Target, a ChsH2 C-terminal OB-fold domain-containing protein from Alphaproteobacteria (possibly a single domain of it): MNQDLTGELPHLVLSEDGSYYLQGGHNEASGKYVFPLMGGDKEFFQPVPLKREGTIWSFTVQRFRPKTPPYAGPDDFVPYLVAYVDLPGQLKVEARLVDIEEDDVEIGLPVELTVIPDITGEPGSVMHAFRPIETRAA

Starting antibody Fv: VH: EVQLLESGGDLIQPGGSLRLSCAASGVTISKYPMSWVRQAPGKGLEWVSIIAQDGKTLYADSVKGRFTISRDNSKNTLYLQMHSLRAEDTAVYYCARDVLVWGMDVWGKGTTVTVSS VL: DIVMTQSPSFLSASVGDRVTITCRASQGLSTDLAWYQQKPGKAPKLLIQAAKRLQSGVPSRFSGSGSGTEFTLTISSLQPEDFATYYCQQTYKIRYTFGQGTKVEIK

Co-folded model of the target and the binder:
Amino acid sequence: MNQDLTGELPHLVLSEDGSYYLQGGHNEASGKYVFPLMGGDKEFFQPVPLKREGTIWSFTVQRFRPKTPPYAGPDDFVPYLVAYVDLPGQLKVEARLVDIEEDDVEIGLPVELTVIPDITGEPGSVMHAFRPIETRAA
Amino acid sequence: EVQLLESGGDLIQPGGSLRLSCAASGVTISKYPMSWVRQAPGKGLEWVSIIAQDGKTLYADSVKGRFTISRDNSKNTLYLQMHSLRAEDTAVYYCARDVLVWGMDVWGKGTTVTVSS
Amino acid sequence: DIVMTQSPSFLSASVGDRVTITCRASQGLSTDLAWYQQKPGKAPKLLIQAAKRLQSGVPSRFSGSGSGTEFTLTISSLQPEDFATYYCQQTYKIRYTFGQGTKVEIK
């Protein structure tokens, strides 16, 4: 995932119907999924689209500026949410969780794939994230 | 400052071919999806085609099979190769930096294609 | 394809008026909607991304709201330079579709 911080979308794949998805890996013999599909895993896992929707399995708040000196990022750090999102029948994926306040986050909350600006990349660069799914009226 | 400049628009007969160019400065176009959008005289905007960072392409149904989007990263230039042109392809063609969910944040000035007998 | 319907198609208003343009989508978009301004003879200019996020350099009299299937662009106090056509665009699916446009004339 190190390349994702440069403003590229290495695992975001455009489909023919105009939707996009995260590309993971699947091993049919073991039934296991991986994300991202990188390095040696490419020899054992076939590329597969991951589901765009899931539920929050766990989350945390990144409250502190990274400690690696010298810090090259923005001077004004803003806390942000990170979640493990359970994609049913596949795996749990780590990503930023957006469009929700910390106090409103609950385990099991339905979420969907989106993109957000990548603050570590060039202006206009994006990275993947998850956001709450709006409930449709019955 | 990011700038996009289209060229190659012309008056051409039905069935003809034309290649549009979009020269970019202040941005490395291989790092972003790039789109073509057209606007017929007096009409609204119509998305035409996109090329993603990894080179994958999509086309509007109205142009699929006739138009090809491509780029030359060494020249930082986007292209739209048009074949089998029809009267309904008459439009101003814009290239744009496409930021997906976040919209198209940089547009060129446009180049005019007129398809007429 | 996701159909985008703008209303009104045309409006005429005085300098200083509050102007509201509505965009309706044929399916839910969450907040994946952009607004563009296009002046005669010029390229479109991105005004608002993600339904409500104002682009840098866009005057604060412009604002956006909405989610799901209904979205609104508001100009709080119309200025002479706001004479233009406004387009919404769904950004939910990459086969993008635009509203038909709203032409704003200033009396």

All structures and binding changes here are computational predictions, not measurements. Antibody residues carry H: or L: for the heavy or light chain and are numbered sequentially along each. Residues without a prefix belong to the target.

The site combines hydrophobic strand residues with charged loops. In CDR-H3, H:Val101 rests on Tyr20 and Val115, and H:Trp102 covers Ile116 and Pro117. H:Lys56, H:Leu58 and L:Ile94 gather around Leu14, while salt bridges join H:Lys31 to Glu122 and L:Asp32 to Arg131. Each variant is compared with the template, the best design so far.

The binder with H:V99A/L100G should bind less tightly than the template. H:Val99 lies against Gly124, and H:Leu100 grazes Leu9 and Leu12, but their smaller replacements only brush Val126. Trimming CDR-H3 probably costs packing, and glycine may also loosen the loop.

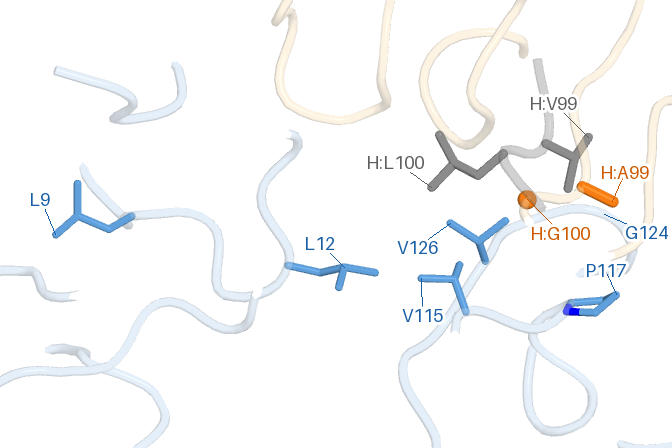
H:V99A/L100G near target Leu9, Leu12, Gly124 and Val126, with old side chains gray, new ones orange and target residues blue. Each close-up shows one of several predicted models, with close polar atoms joined by dashes; the text follows the consensus of the predictions, so the two can differ.

For H:L100R/L:T31I, predicted affinity falls sharply, and the model cannot place the antibody reliably. Arginine would bring a charge toward Leu9 and Leu12, while isoleucine removes a hydroxyl near Asp99 and Arg131. Either could be a poor match.

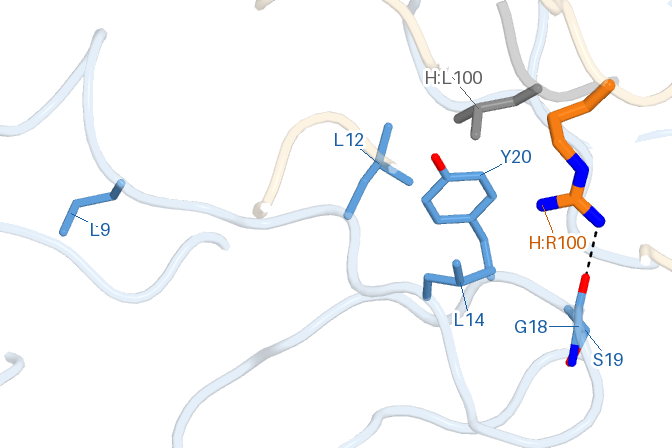
H:L100R with target Leu9, Leu12, Leu14 and Tyr20.

Modelled binding deteriorates badly after L:D32Y/Y92R, leaving no dependable complex. Tyrosine cannot reproduce the salt bridge from L:Asp32 to Arg131. Position 92, which skims Tyr20, Glu112 and Arg131, turns positive at the same time, so Arg131 may be trading an attraction for a repulsion.

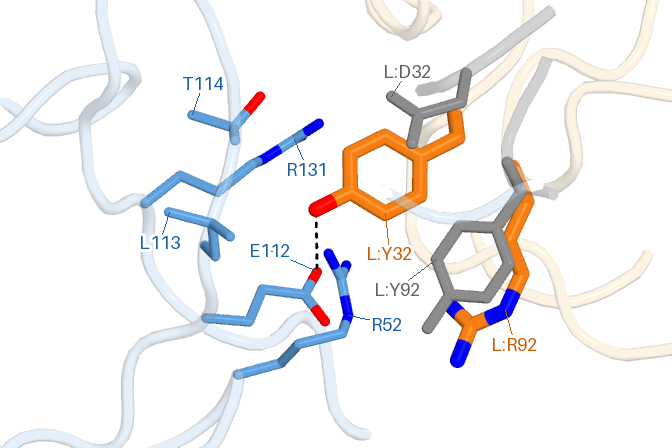
L:D32Y/Y92R with target Arg52, Glu112 and Arg131.

H:V101T/L:D32E is expected to lower affinity greatly, with the binding geometry left uncertain. Both changes look mild, but threonine puts a hydroxyl where valine meets Tyr20 and Val115, and glutamate lengthens the acid that pairs with Arg131. Polarity may matter at the first spot, or reach at the second.

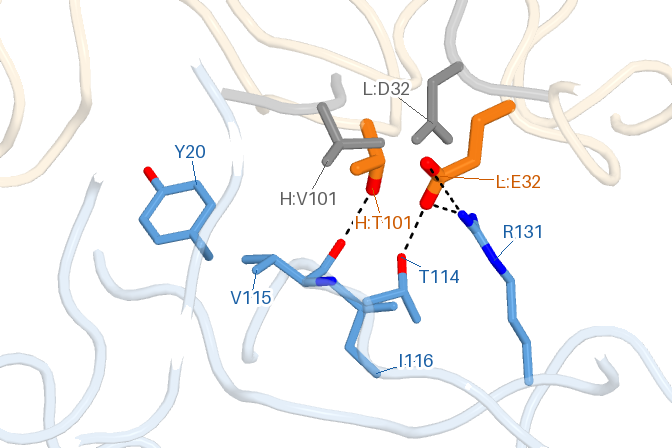
H:V101T/L:D32E with target Tyr20, Val115 and Arg131.

The prediction for L:Y92R/R95P suggests essentially unchanged binding. L:Arg92 forms a salt bridge with Glu112, though it sits close to the like charge of Arg131. Proline gives up the contacts of L:Arg95, a hydrogen bond to the Glu16 backbone and packing on Asp17, so gain and loss may cancel. Since arginine is tolerated here, L:D32Y becomes the main suspect in the earlier pairing.

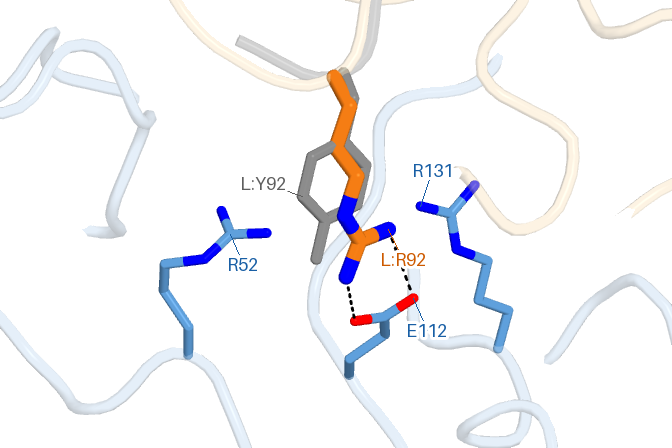
L:Y92R with target Arg52, Glu112 and Arg131.

H:V101M/L:R53W greatly weakens computed binding, and no convincing arrangement emerges. Methionine is longer and more flexible than valine and may fit poorly against Tyr20 and Val115. Tryptophan adds a bulky ring where CDR-L2 only grazes Pro117, so the blame cannot be assigned.

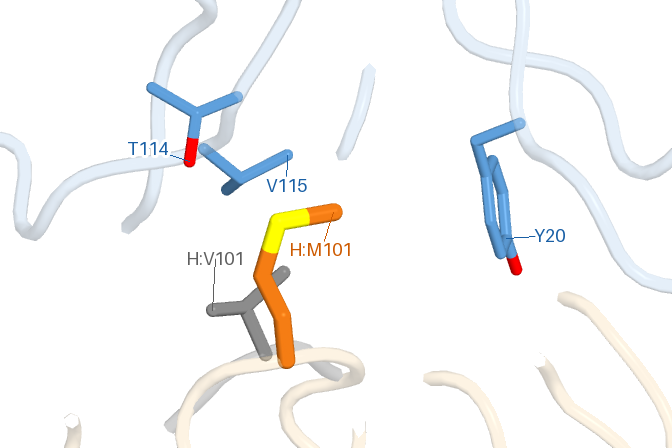
H:V101M with target Tyr20, Thr114 and Val115.

With H:V101T/L:S30F, the binder should hold the target far less tightly, and its position is again unclear. This second loss with threonine hints that Tyr20 and Val115 need a nonpolar partner. However, phenylalanine may also be awkward in place of the small L:Ser30, beside charged Arg131 and Glu134.

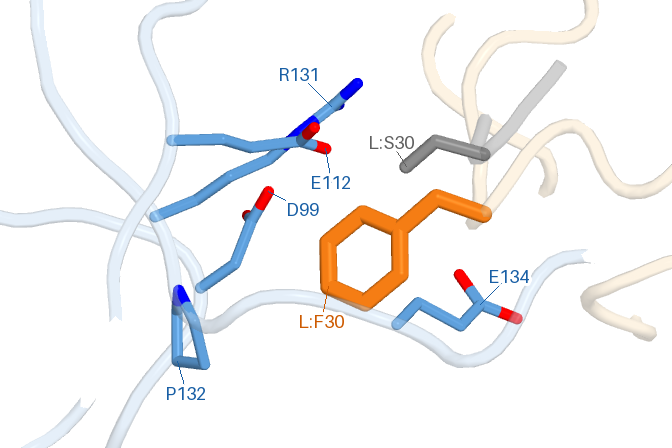
L:S30F with target Asp99, Arg131 and Glu134.

For L:S30Y/Y92D, predicted affinity drops steeply, with no trustworthy structure to inspect. Position 30 again receives a large ring near Arg131 and Glu134. Aspartate at 92 might suit Arg131, but it would also face Glu112, and repulsion there is plausible.

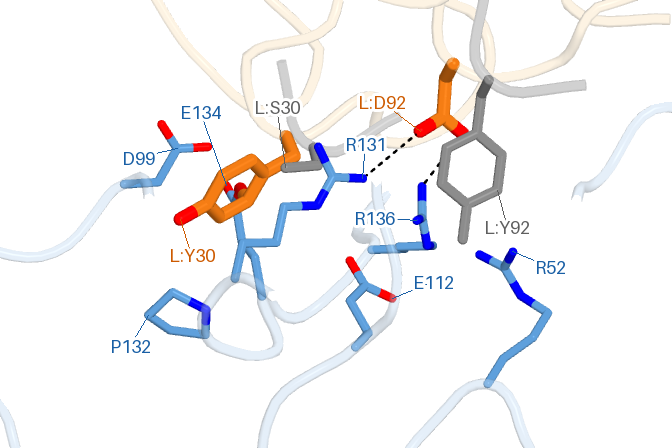
L:S30Y/Y92D with target Glu112, Arg131 and Glu134.

Modelled binding declines after L:R53L/R95K. Leucine loses the light touch of L:Arg53 on Pro117. Lysine keeps the charge at 95 but merely skims Glu16 and Gly18, without arginine's hydrogen bond. The proline variant also lacked that bond and held level, so its loss may not be the whole explanation.

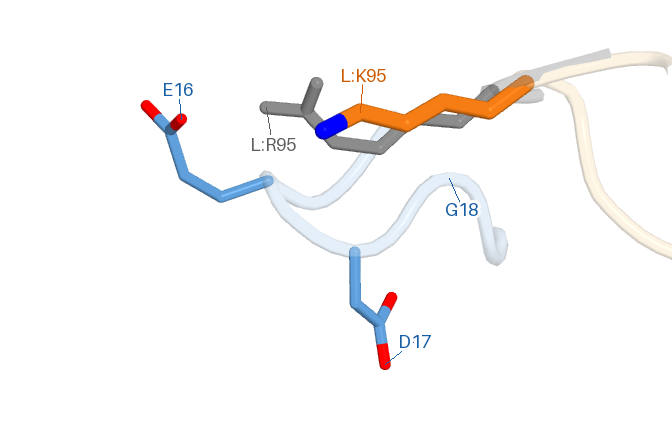
L:R95K with target Glu16, Asp17 and Gly18.

H:V99M/L:R95F is expected to cut affinity severely, and the model settles on no clear binding mode. Methionine may crowd the spot where valine meets Gly124, while phenylalanine offers a greasy ring to acidic Glu16 and Asp17.

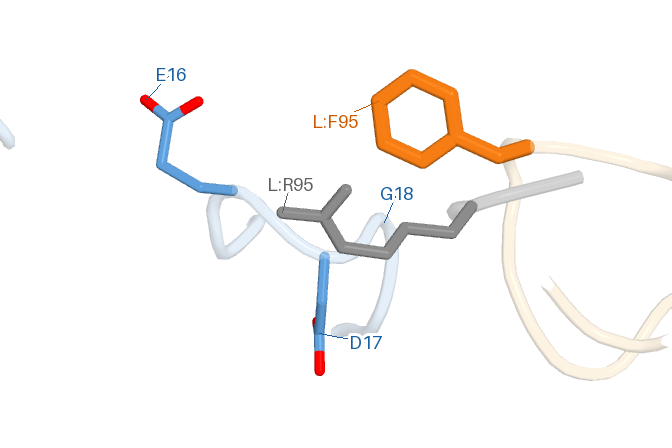
L:R95F with target Glu16, Asp17 and Gly18.

The prediction for L:Y92R/I94A points to better binding. L:Arg92 again pairs with Glu112, despite nearby Arg52 and Arg131. Alanine gives up isoleucine's contact with Tyr20 but still touches Leu14 and keeps the backbone-to-backbone hydrogen bond with Gly18. Elsewhere, H:Lys56 trades its hydrogen bond to Leu14 for a salt bridge with Glu16, and L:Arg95 loses its bond to the Glu16 backbone. The smaller side chain may let the loops settle differently, though the gain belongs to the pair. This variant becomes the template.

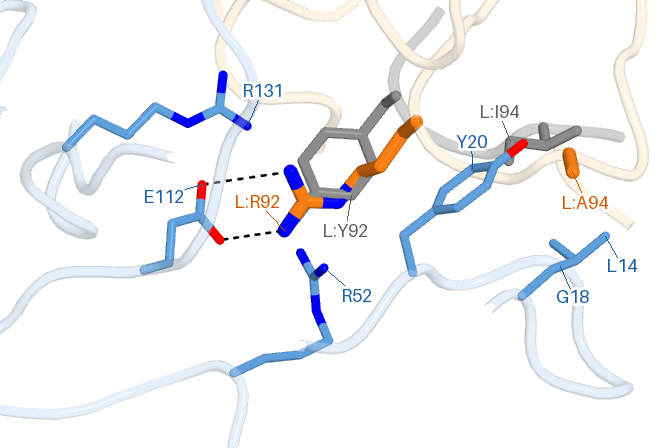
L:Y92R/I94A with target Leu14, Gly18, Tyr20, Glu112 and Arg131.

H:Y32I/V101L leaves computed binding about the same. In this template, H:Tyr32 only brushes Pro123 and Gly124, whereas isoleucine nestles against Gly124 and Ser125. Leucine extends the contact at 101 from Val115 to Tyr20 and Thr114, so that spot can evidently take a somewhat larger aliphatic group. The added packing brings no clear benefit, and the template stays.

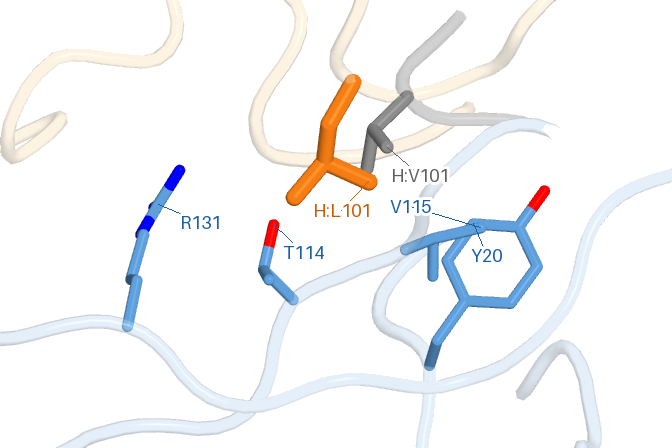
H:V101L with target Tyr20, Thr114 and Val115.

The binder with H:K31R/L58Q should bind more weakly. H:Lys31 only grazes Glu8 in this template, while arginine forms a salt bridge with Glu122. Glutamine stays on Leu14 and replaces leucine's packing on Glu16 with hydrogen bonds to the Ser15 and Glu16 backbone. But the antibody shifts, and H:Lys56 loses its salt bridge with Glu16. The new polar contacts apparently fail to pay for that rearrangement.

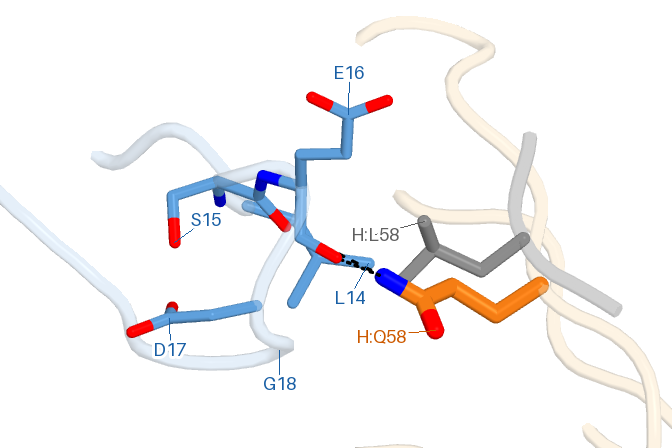
H:L58Q with target Leu14, Ser15 and Glu16.

For H:D54N/W102L, predicted affinity rises. Tryptophan packs only against Pro117 in this template, whereas leucine lies across Val115, Ile116 and Pro117, suggesting a better fit to the hydrophobic strand. Asparagine makes only glancing contact with Val13, as aspartate did, but shedding a negative charge could help against this acidic target. H:Tyr32 regains a hydrogen bond to Glu122, H:Val99 meets Val126 and L:Arg53 settles on Pro117, while CDR-L3 loses contacts with Asp17 and Leu14. Both changes are carried forward.

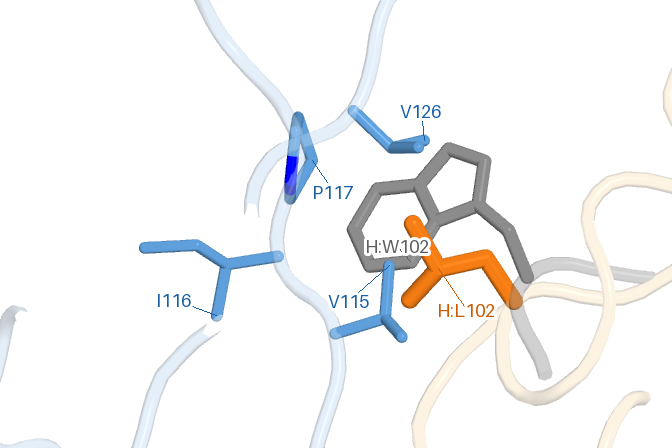
H:W102L with target Val115, Ile116 and Pro117.

Modelled binding remains comparable after H:Y32W/L:L29Q. Tryptophan exchanges tyrosine's contacts with Glu122 and Gly124 for packing on Gly7 and Glu8, perhaps an even trade. Glutamine loses only a faint touch on Arg131. Neither change is kept.

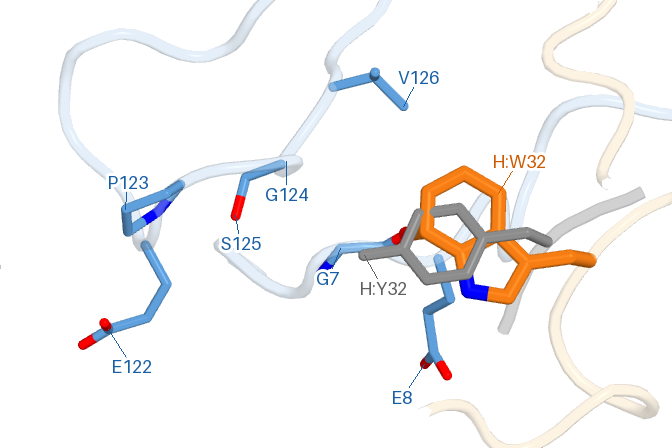
H:Y32W with target Gly7, Glu8, Glu122 and Gly124.

The best design combines H:D54N/W102L with L:Y92R/I94A and is predicted to bind far better than the starting antibody: VH: EVQLLESGGDLIQPGGSLRLSCAASGVTISKYPMSWVRQAPGKGLEWVSIIAQNGKTLYADSVKGRFTISRDNSKNTLYLQMHSLRAEDTAVYYCARDVLVLGMDVWGKGTTVTVSS VL: DIVMTQSPSFLSASVGDRVTITCRASQGLSTDLAWYQQKPGKAPKLLIQAAKRLQSGVPSRFSGSGSGTEFTLTISSLQPEDFATYYCQQTRKARYTFGQGTKVEIK

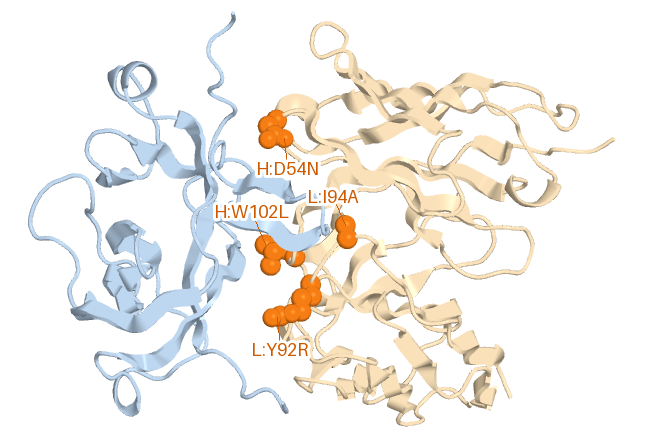
The final complex, with the target pale blue, the binder pale orange and side chains that differ from the start as orange spheres.

The predictions favor medium-sized aliphatic side chains against the target's hydrophobic center: valine or leucine at H:101 for Tyr20 and Val115, and leucine at H:102 for Val115 through Pro117. They also support keeping H:Val99, H:Leu100 and, over Leu14, H:Leu58. At L:94 alanine is enough, since the bond to Gly18 comes from the backbone.

Around that center, the preferred charges are aspartate at L:32 for Arg131 and arginine at L:92 for Glu112, with neutral asparagine at H:54. H:Lys31 and H:Tyr32 engage Glu122, although H:32 also accepts isoleucine or tryptophan.

Changes to be wary of include replacing L:Asp32, threonine or methionine at H:101, shrinking H:99 and H:100, a charge at H:100, an acid at L:92, and large rings at L:30, L:53 or L:95. Every variant carried two changes, so these preferences are inferences about individual positions.